Q: Which surface does this minibinder cover?

A: It covers a patch of helices and adjoining loops, with both greasy and polar side chains, on a Bacteroidales protein containing a mannosyl-glycoprotein endo-beta-N-acetylglucosamidase-like domain. All structures and binding effects here are computed, not measured.

Q: The target sequence is: MEHNNQQVLSYYTGESRELTLANLIDVIEEVGLSNQLFVLAQAVLETGHFTSPVCKNYHNLFGLYDSKHKDYYRFARWEDSVVGYQKFIQYRYKGGNYLQFLKRIGYAEDPRYTTTVAKIATQLYKRLFSQ

The starting binder, our first incumbent, is: MSKIKISDLNLTEKALEKAKKSNKKGKLTVISYDLEKPEDPEDSITEEFDTLYEALKYVISGKLSPNYSRFAMKPDGDKNVLIAVAAPKNLKLQ

Computed backbone of the complex, before any changes:
């Protein structure tokens, strides 16, 4: 990291909570994100189930990258990154197939990214909502 | 049609019966995405339905490849709300 004047972003006004899958689902709903199962799958993918250094040290659940500072965005709390996702990503979403949207905006360089998101979304749904 | 299509549906009989009884109207979209095809979401199949029951029944149908995952969506303003997923029975994740 060569730049060090990057602001720590703080958006979320609710109570601080432990980072768990259940609490993340609740905050995604509170923030009012679209396509919530895919968003949840992205967080799981980007953080390796909440274990990555960017998750732990930047509180950034979505790998939101600040090209101006050539570093990931830094958030005060993980809940702030959910609001960050709304502000930086979903404001561009105008409806339709969300996986096509993610590919169209170039969310990740990996050509398998949207397939992996779909697989994780399917597994999360089976685990959490369908029995 | 194959038995895998019937047995791989993760939509429970209870959810389908509830949807049949309610028969709620509204534009619903089902996206079928082939989890074994490479990486091009433009190859996904999008189908629209007039009721929740018809969308869920399509999700459990046996007409598509057993490798498809299906995502049933309902519009809510400018958002899409996911209401059901069906997956291949033997889905493997990396």
């Amino acid at each position: 990291m060569e730049h060090n004047n990057q602001q720590v972003l703080s958006y979320y006004t609710g109570e601080s909570r432990e980072l768990t899958l259940a609490n993340l689902i609740d905050v995604i709903e509170e923030v009012g994100l679209s396509n919530q199962l895919f968003v949840l799958a992205q967080a799981v993918l980007e953080t390796g189930h909440f274990t990555s250094p960017v998750c732990k040290n930047y509180h950034n659940l979505f790998g939101l990258y600040d090209s101006k500072h050539k570093d990931y965005y830094r958030f005060a709390r993980w809940e702030d990154s959910v609001v960050g996702y709304q502000k930086f990503i979903q404001y561009r979403y105008k409806g339709g197939n969300y996986l096509q949207f993610l590919k169209r905006i170039g969310y990740a360089e990996d050509p398998r990214y949207t397939t992996t998101v779909a697989k994780i979304a399917t597994q999360l749904y089976k685990r959490l909502f369908s029995q | 049609m194959s038995k895998i299509k019937i047995s791989d549906l993760n939509l429970t009989e209870k959810a389908l019966e509830k949807a049949k009884k309610s028969n709620k109207k509204g534009k619903l979209t089902v996206i079928s995405y082939d989890l074994e095809k490479p990486e091009d979401p433009e190859d996904s199949i999008t189908e629209e339905f007039d009721t929740l029951y018809e969308a869920l029944k399509y999700v459990i149908s046996g007409k598509l490849s057993p490798n498809y995952s299906r995502f049933a969506m309902k519009p809510d303003g400018d958002k899409n709300v996911l209401i059901a997923v069906a997956a291949p029975k033997n889905l493997k994740l990396q």

What does the mutation L82W do?

A: The binder's Leu82, on strand 4, rests against target Leu37. Predicted affinity falls with tryptophan. No reliable pose emerges, perhaps because the indole is too bulky for this spot.

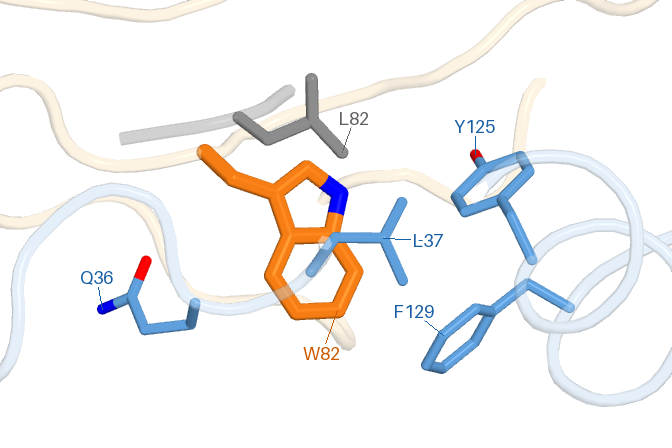
L82W near target Leu37 and Tyr125, with the old side chain gray, the new one orange and target residues blue. These views use one predicted model apiece and draw its polar contacts as dashes; the text goes by what most predictions agree on, which may be fewer bonds.

Q: And F71V, on strand 3?

A: Binder Phe71 lies against target Phe38. The variant is a poorer predicted binder. Its placement is uncertain, but valine probably cannot replace the contact between aromatic rings.

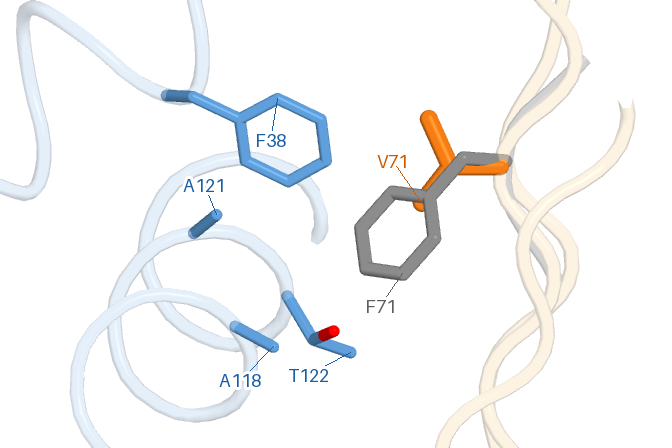
F71V with target Phe38, Ala118, Ala121 and Thr122.

Q: What about K79M?

A: Lys79, on the binder's strand 4, touches target Gly32 and Ser34. Predicted affinity holds steady, so lysine stays. Methionine keeps the Gly32 contact, and the charge seems dispensable.

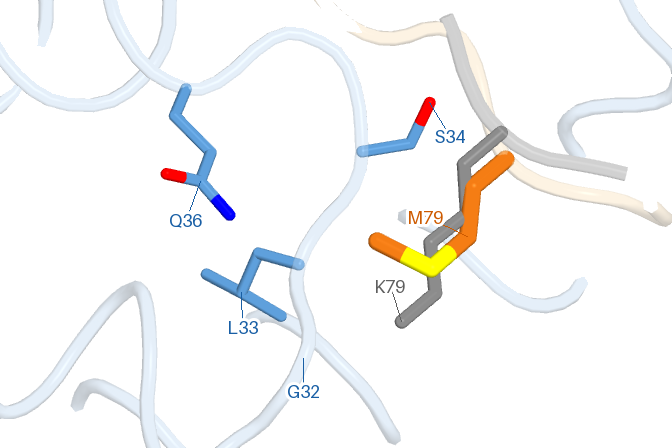
K79M beside target Gly32 and Ser34.

Q: How does L93A fare?

A: Leu93, in a binder loop, meets target Gln123. The prediction is about level, and leucine is kept. Alanine sits against target Lys126 and Arg127 instead, suggesting an adaptable tail.

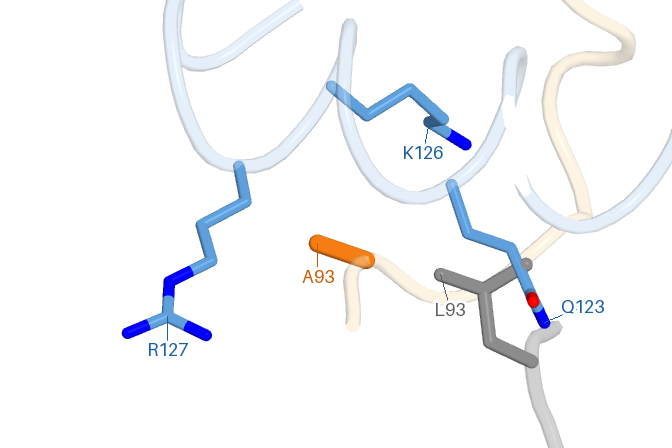
L93A near target Gln123, Lys126 and Arg127, with the old binder overlaid on the new pose.

Q: What happens with S69Y?

A: Ser69, on the binder's strand 3, hydrogen-bonds to target Thr122. Predicted affinity falls sharply. The complex has no dependable pose; tyrosine's ring likely cannot fit where the small hydroxyl does.

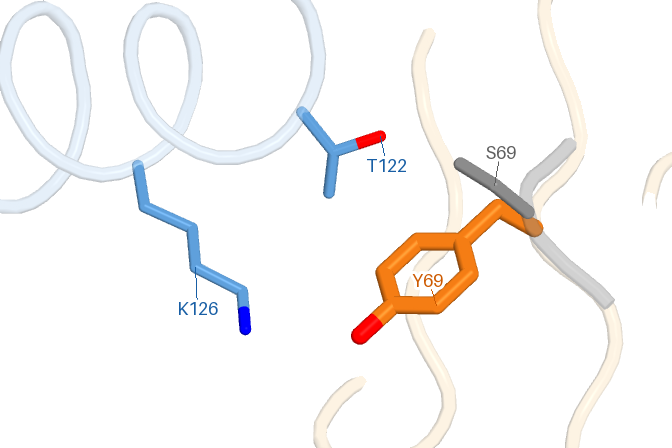
S69Y with target Thr122 and Lys126.

Q: And I31E, on strand 1?

A: Binder Ile31 leans on target Asn97. The variant comes out ahead in the prediction and becomes the incumbent. Glutamate keeps that contact, while binder Tyr33 gains a hydrogen bond to Asn97. A polar neighbor plausibly suits this amide better than a greasy one.

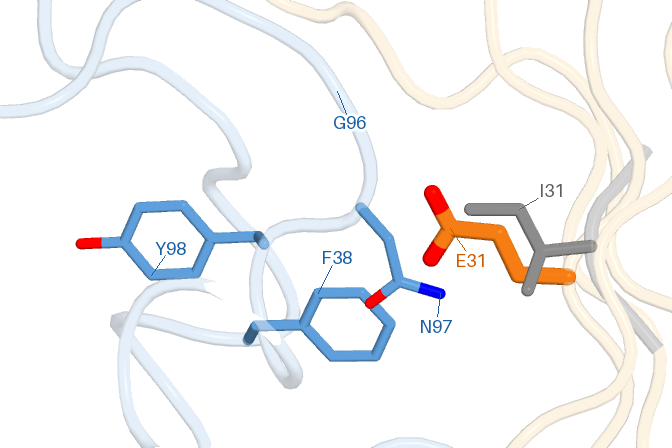
I31E among target Gly96, Asn97 and Tyr98.

Q: What about E31K together with N80Y?

A: Binder Glu31 touches target Asn97, and Asn80, on strand 4, hydrogen-bonds with target Ser34 and Asn35. This pair comes out behind in the prediction and is dropped. The pose shifts, lysine has no lasting contact, and tyrosine only grazes target Tyr93 and Gly96. Charge reversal, lost hydrogen bonds or both could be responsible.

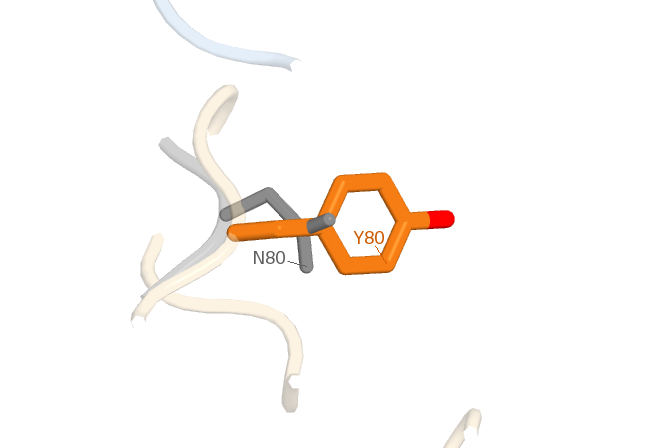
N80Y, with the old binder overlaid on the new pose and no target residue close enough to draw.

Q: What does N10G do?

A: Asn10, in a binder loop, makes no stable contact with the target. Predicted affinity rises, and glycine joins the incumbent. It makes no stable contact either, so the contacts leave the gain unexplained.

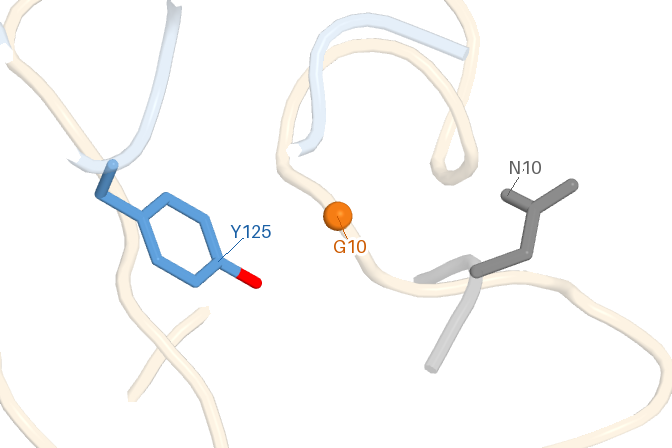
N10G near target Tyr125, with the old binder overlaid on the new pose.

Q: And M73R?

A: Met73, on the binder's strand 3, starts out against target Phe38. Arginine makes a much poorer predicted binder. No trustworthy pose results, possibly because a charge is costly to bury beside that ring.

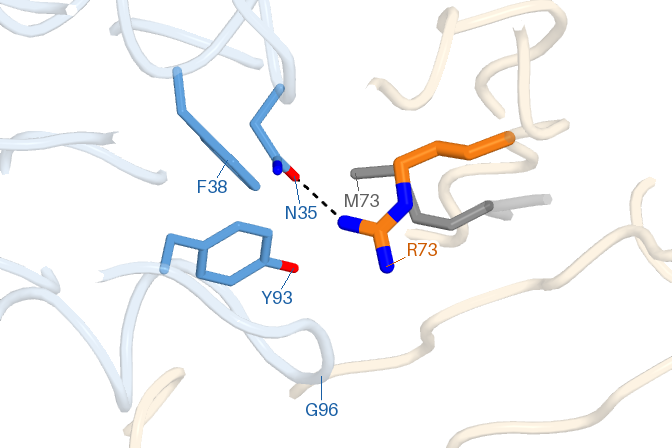
M73R with target Asn35, Phe38 and Tyr93.

Q: How does P38D fare?

A: Pro38, in a binder loop, contacts target Arg112 and Thr115. Predicted affinity is essentially unchanged, and proline remains. Aspartate only brushes Arg112, apparently too loosely to profit from the opposite charge.

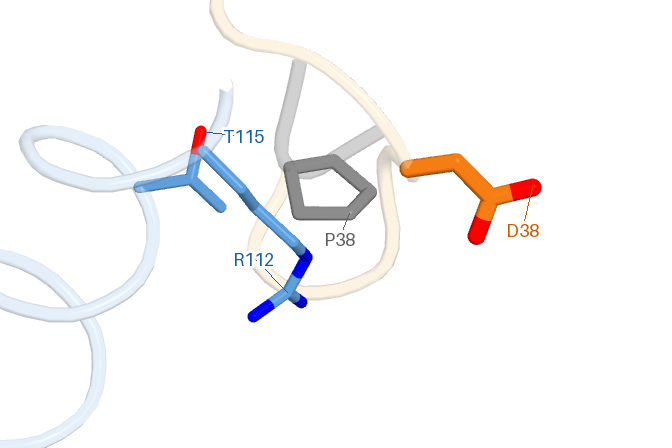
P38D beside target Arg112 and Thr115.

Q: What about L28F, P38D, E39Q and A72L together?

A: Binder Pro38 and its loop neighbor Glu39 both touch target Arg112; Leu28 and Ala72, on strands 1 and 3, have no steady partner on the target. The variant is a better predicted binder, and all four mutations carry forward. Asp38 now forms a salt bridge with Arg112, Gln39 skims target Thr114 and Thr115, and Phe28 and Leu72 stay out of contact. Binder Pro41 gains contacts with target Leu99 and Gln100, while Met73 leaves target Phe38. The bridge may help, but P38D alone is neutral, so no single mutation earns the credit.

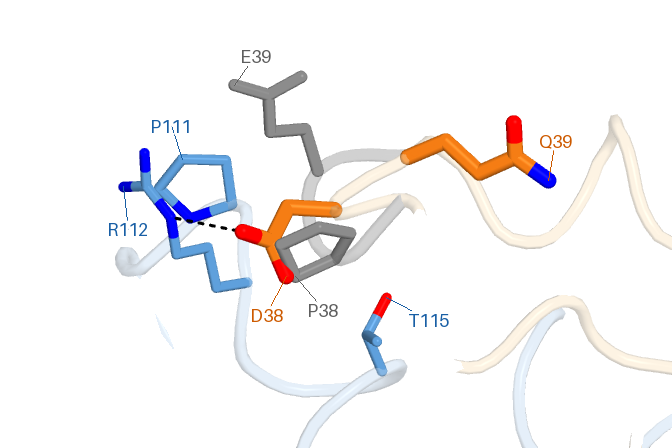
P38D and E39Q with target Pro111, Arg112 and Thr115.

Q: And N23E, in helix 1?

A: Binder Asn23 has no regular contact with the target. The variant comes out ahead in the prediction and takes over as incumbent. Glutamate also stays clear, though binder Leu9 gains a backbone hydrogen bond to target Tyr125 and Val85 meets target Thr122. Any effect is presumably indirect.

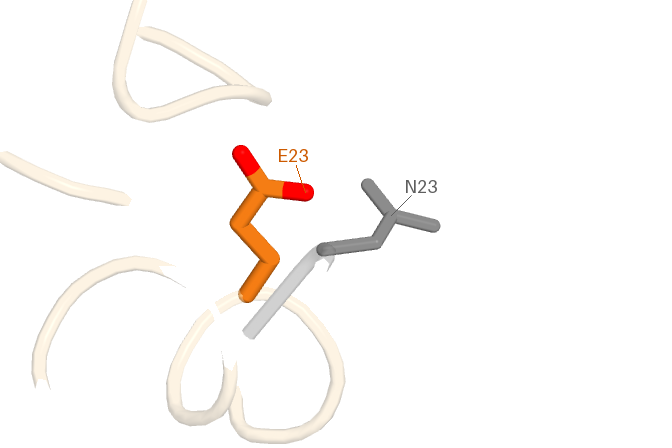
N23E, with the old binder overlaid on the new pose and no target residue within drawing range.

Q: What happens with E31D plus L91K?

A: Binder Glu31 touches target Asn97, while Leu91, in a loop, lies against target Lys119, Thr122 and Gln123. Predicted affinity rises, and both mutations are adopted. Aspartate retains Asn97, which gains a hydrogen bond from binder Thr46; lysine has no persistent contact. The shorter acid may leave more room around Asn97, but the two effects cannot be separated.

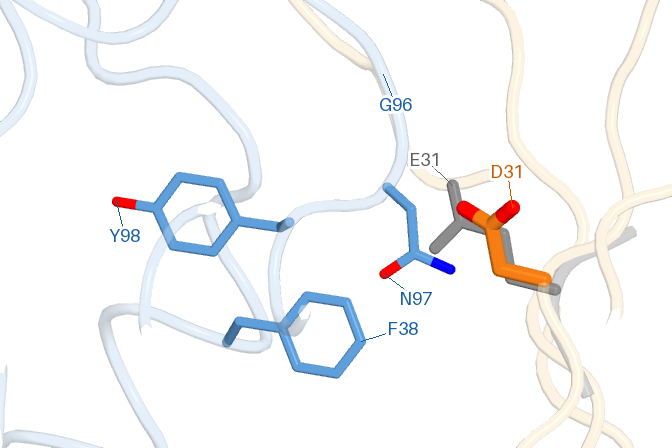
E31D among target Gly96, Asn97 and Tyr98.

Q: And S69Q?

A: Binder Ser69 still hydrogen-bonds to target Thr122. The variant comes out far behind in the prediction, so serine stays. Glutamine hardly reaches Thr122, and binder Tyr33 and Thr46 lose contacts with target Asn97. Together with tyrosine's result, this suggests that being polar is not enough and the side chain must be short.

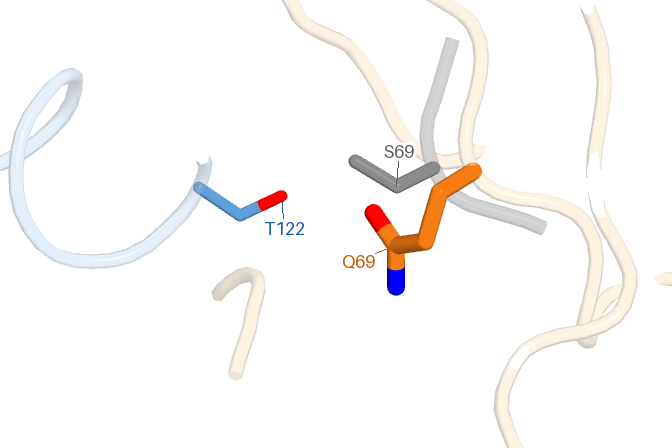
S69Q beside target Thr122.

Q: What does Q94M do?

A: Gln94, at the binder's C-terminus, lightly touches target Lys126. The prediction hardly moves, and the incumbent stands. Methionine settles against target Thr122 and Gln123, but contacts from a chain end may be too mobile to matter.

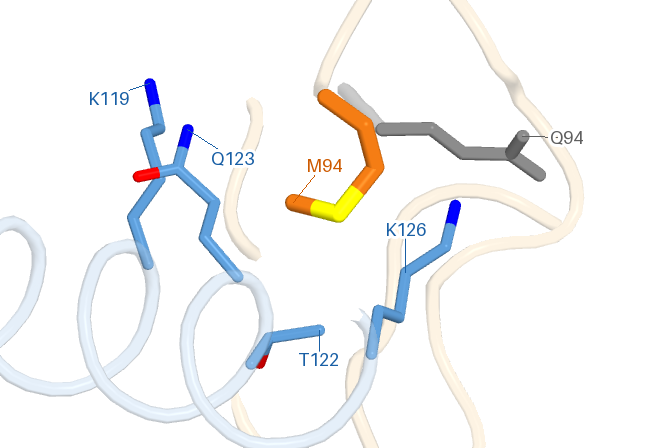
Q94M with target Thr122, Gln123 and Lys126.

Q: How about A87L?

A: Ala87, in a binder loop, grazes target Thr122 and Lys126. Predicted affinity stays about the same, so alanine is retained. Leucine makes fuller contact with Lys126, but binder Val85 loses Thr122, which may offset it.

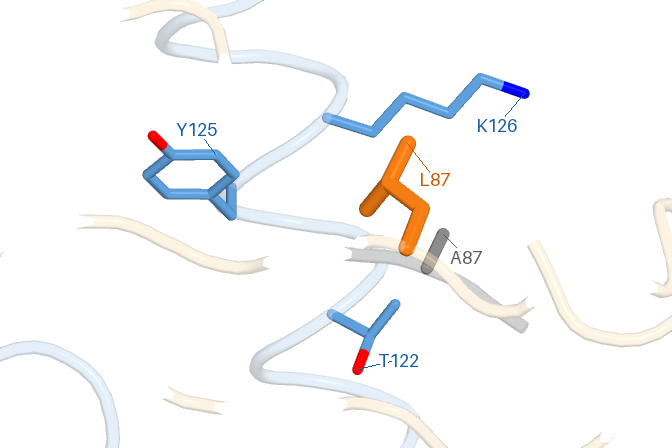
A87L with target Thr122, Tyr125 and Lys126.

Q: Which design is best overall?

A: The incumbent carrying N10G, N23E, L28F, I31D, P38D, E39Q, A72L and L91K is a far better predicted binder than the start, with a confidently modelled interface.

Its sequence is: MSKIKISDLGLTEKALEKAKKSEKKGKFTVDSYDLEKDQDPEDSITEEFDTLYEALKYVISGKLSPNYSRFLMKPDGDKNVLIAVAAPKNKKLQ

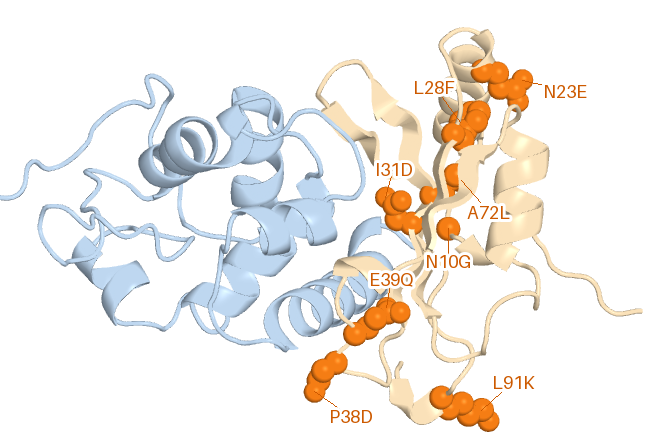
The final complex, with the target pale blue, the binder pale orange and side chains that differ from the start as orange spheres.

Q: What does this target want from a binder?

A: The predictions favor an aromatic ring at binder position 71 against target Phe38, a leucine-sized side chain at 82 against target Leu37 and Tyr125, and a small hydroxyl at 69 for target Thr122. Around target Asn97 they favor an acid at 31, with hydrogen bonds from binder Tyr33, Ser44 and Thr46. Binder Asn80 holds the loop at target Ser34 and Asn35, and binder Asp38 pairs with target Arg112, though that mutation accompanies a gain only in combination.

Extra hydrophobic bulk at binder positions 87 and 94 brings no predicted benefit, while positions 10 and 23 matter without steady contact. The predictions disfavor longer side chains at 69, valine at 71, arginine at 73, tryptophan at 82, and lysine at 31 combined with tyrosine at 80.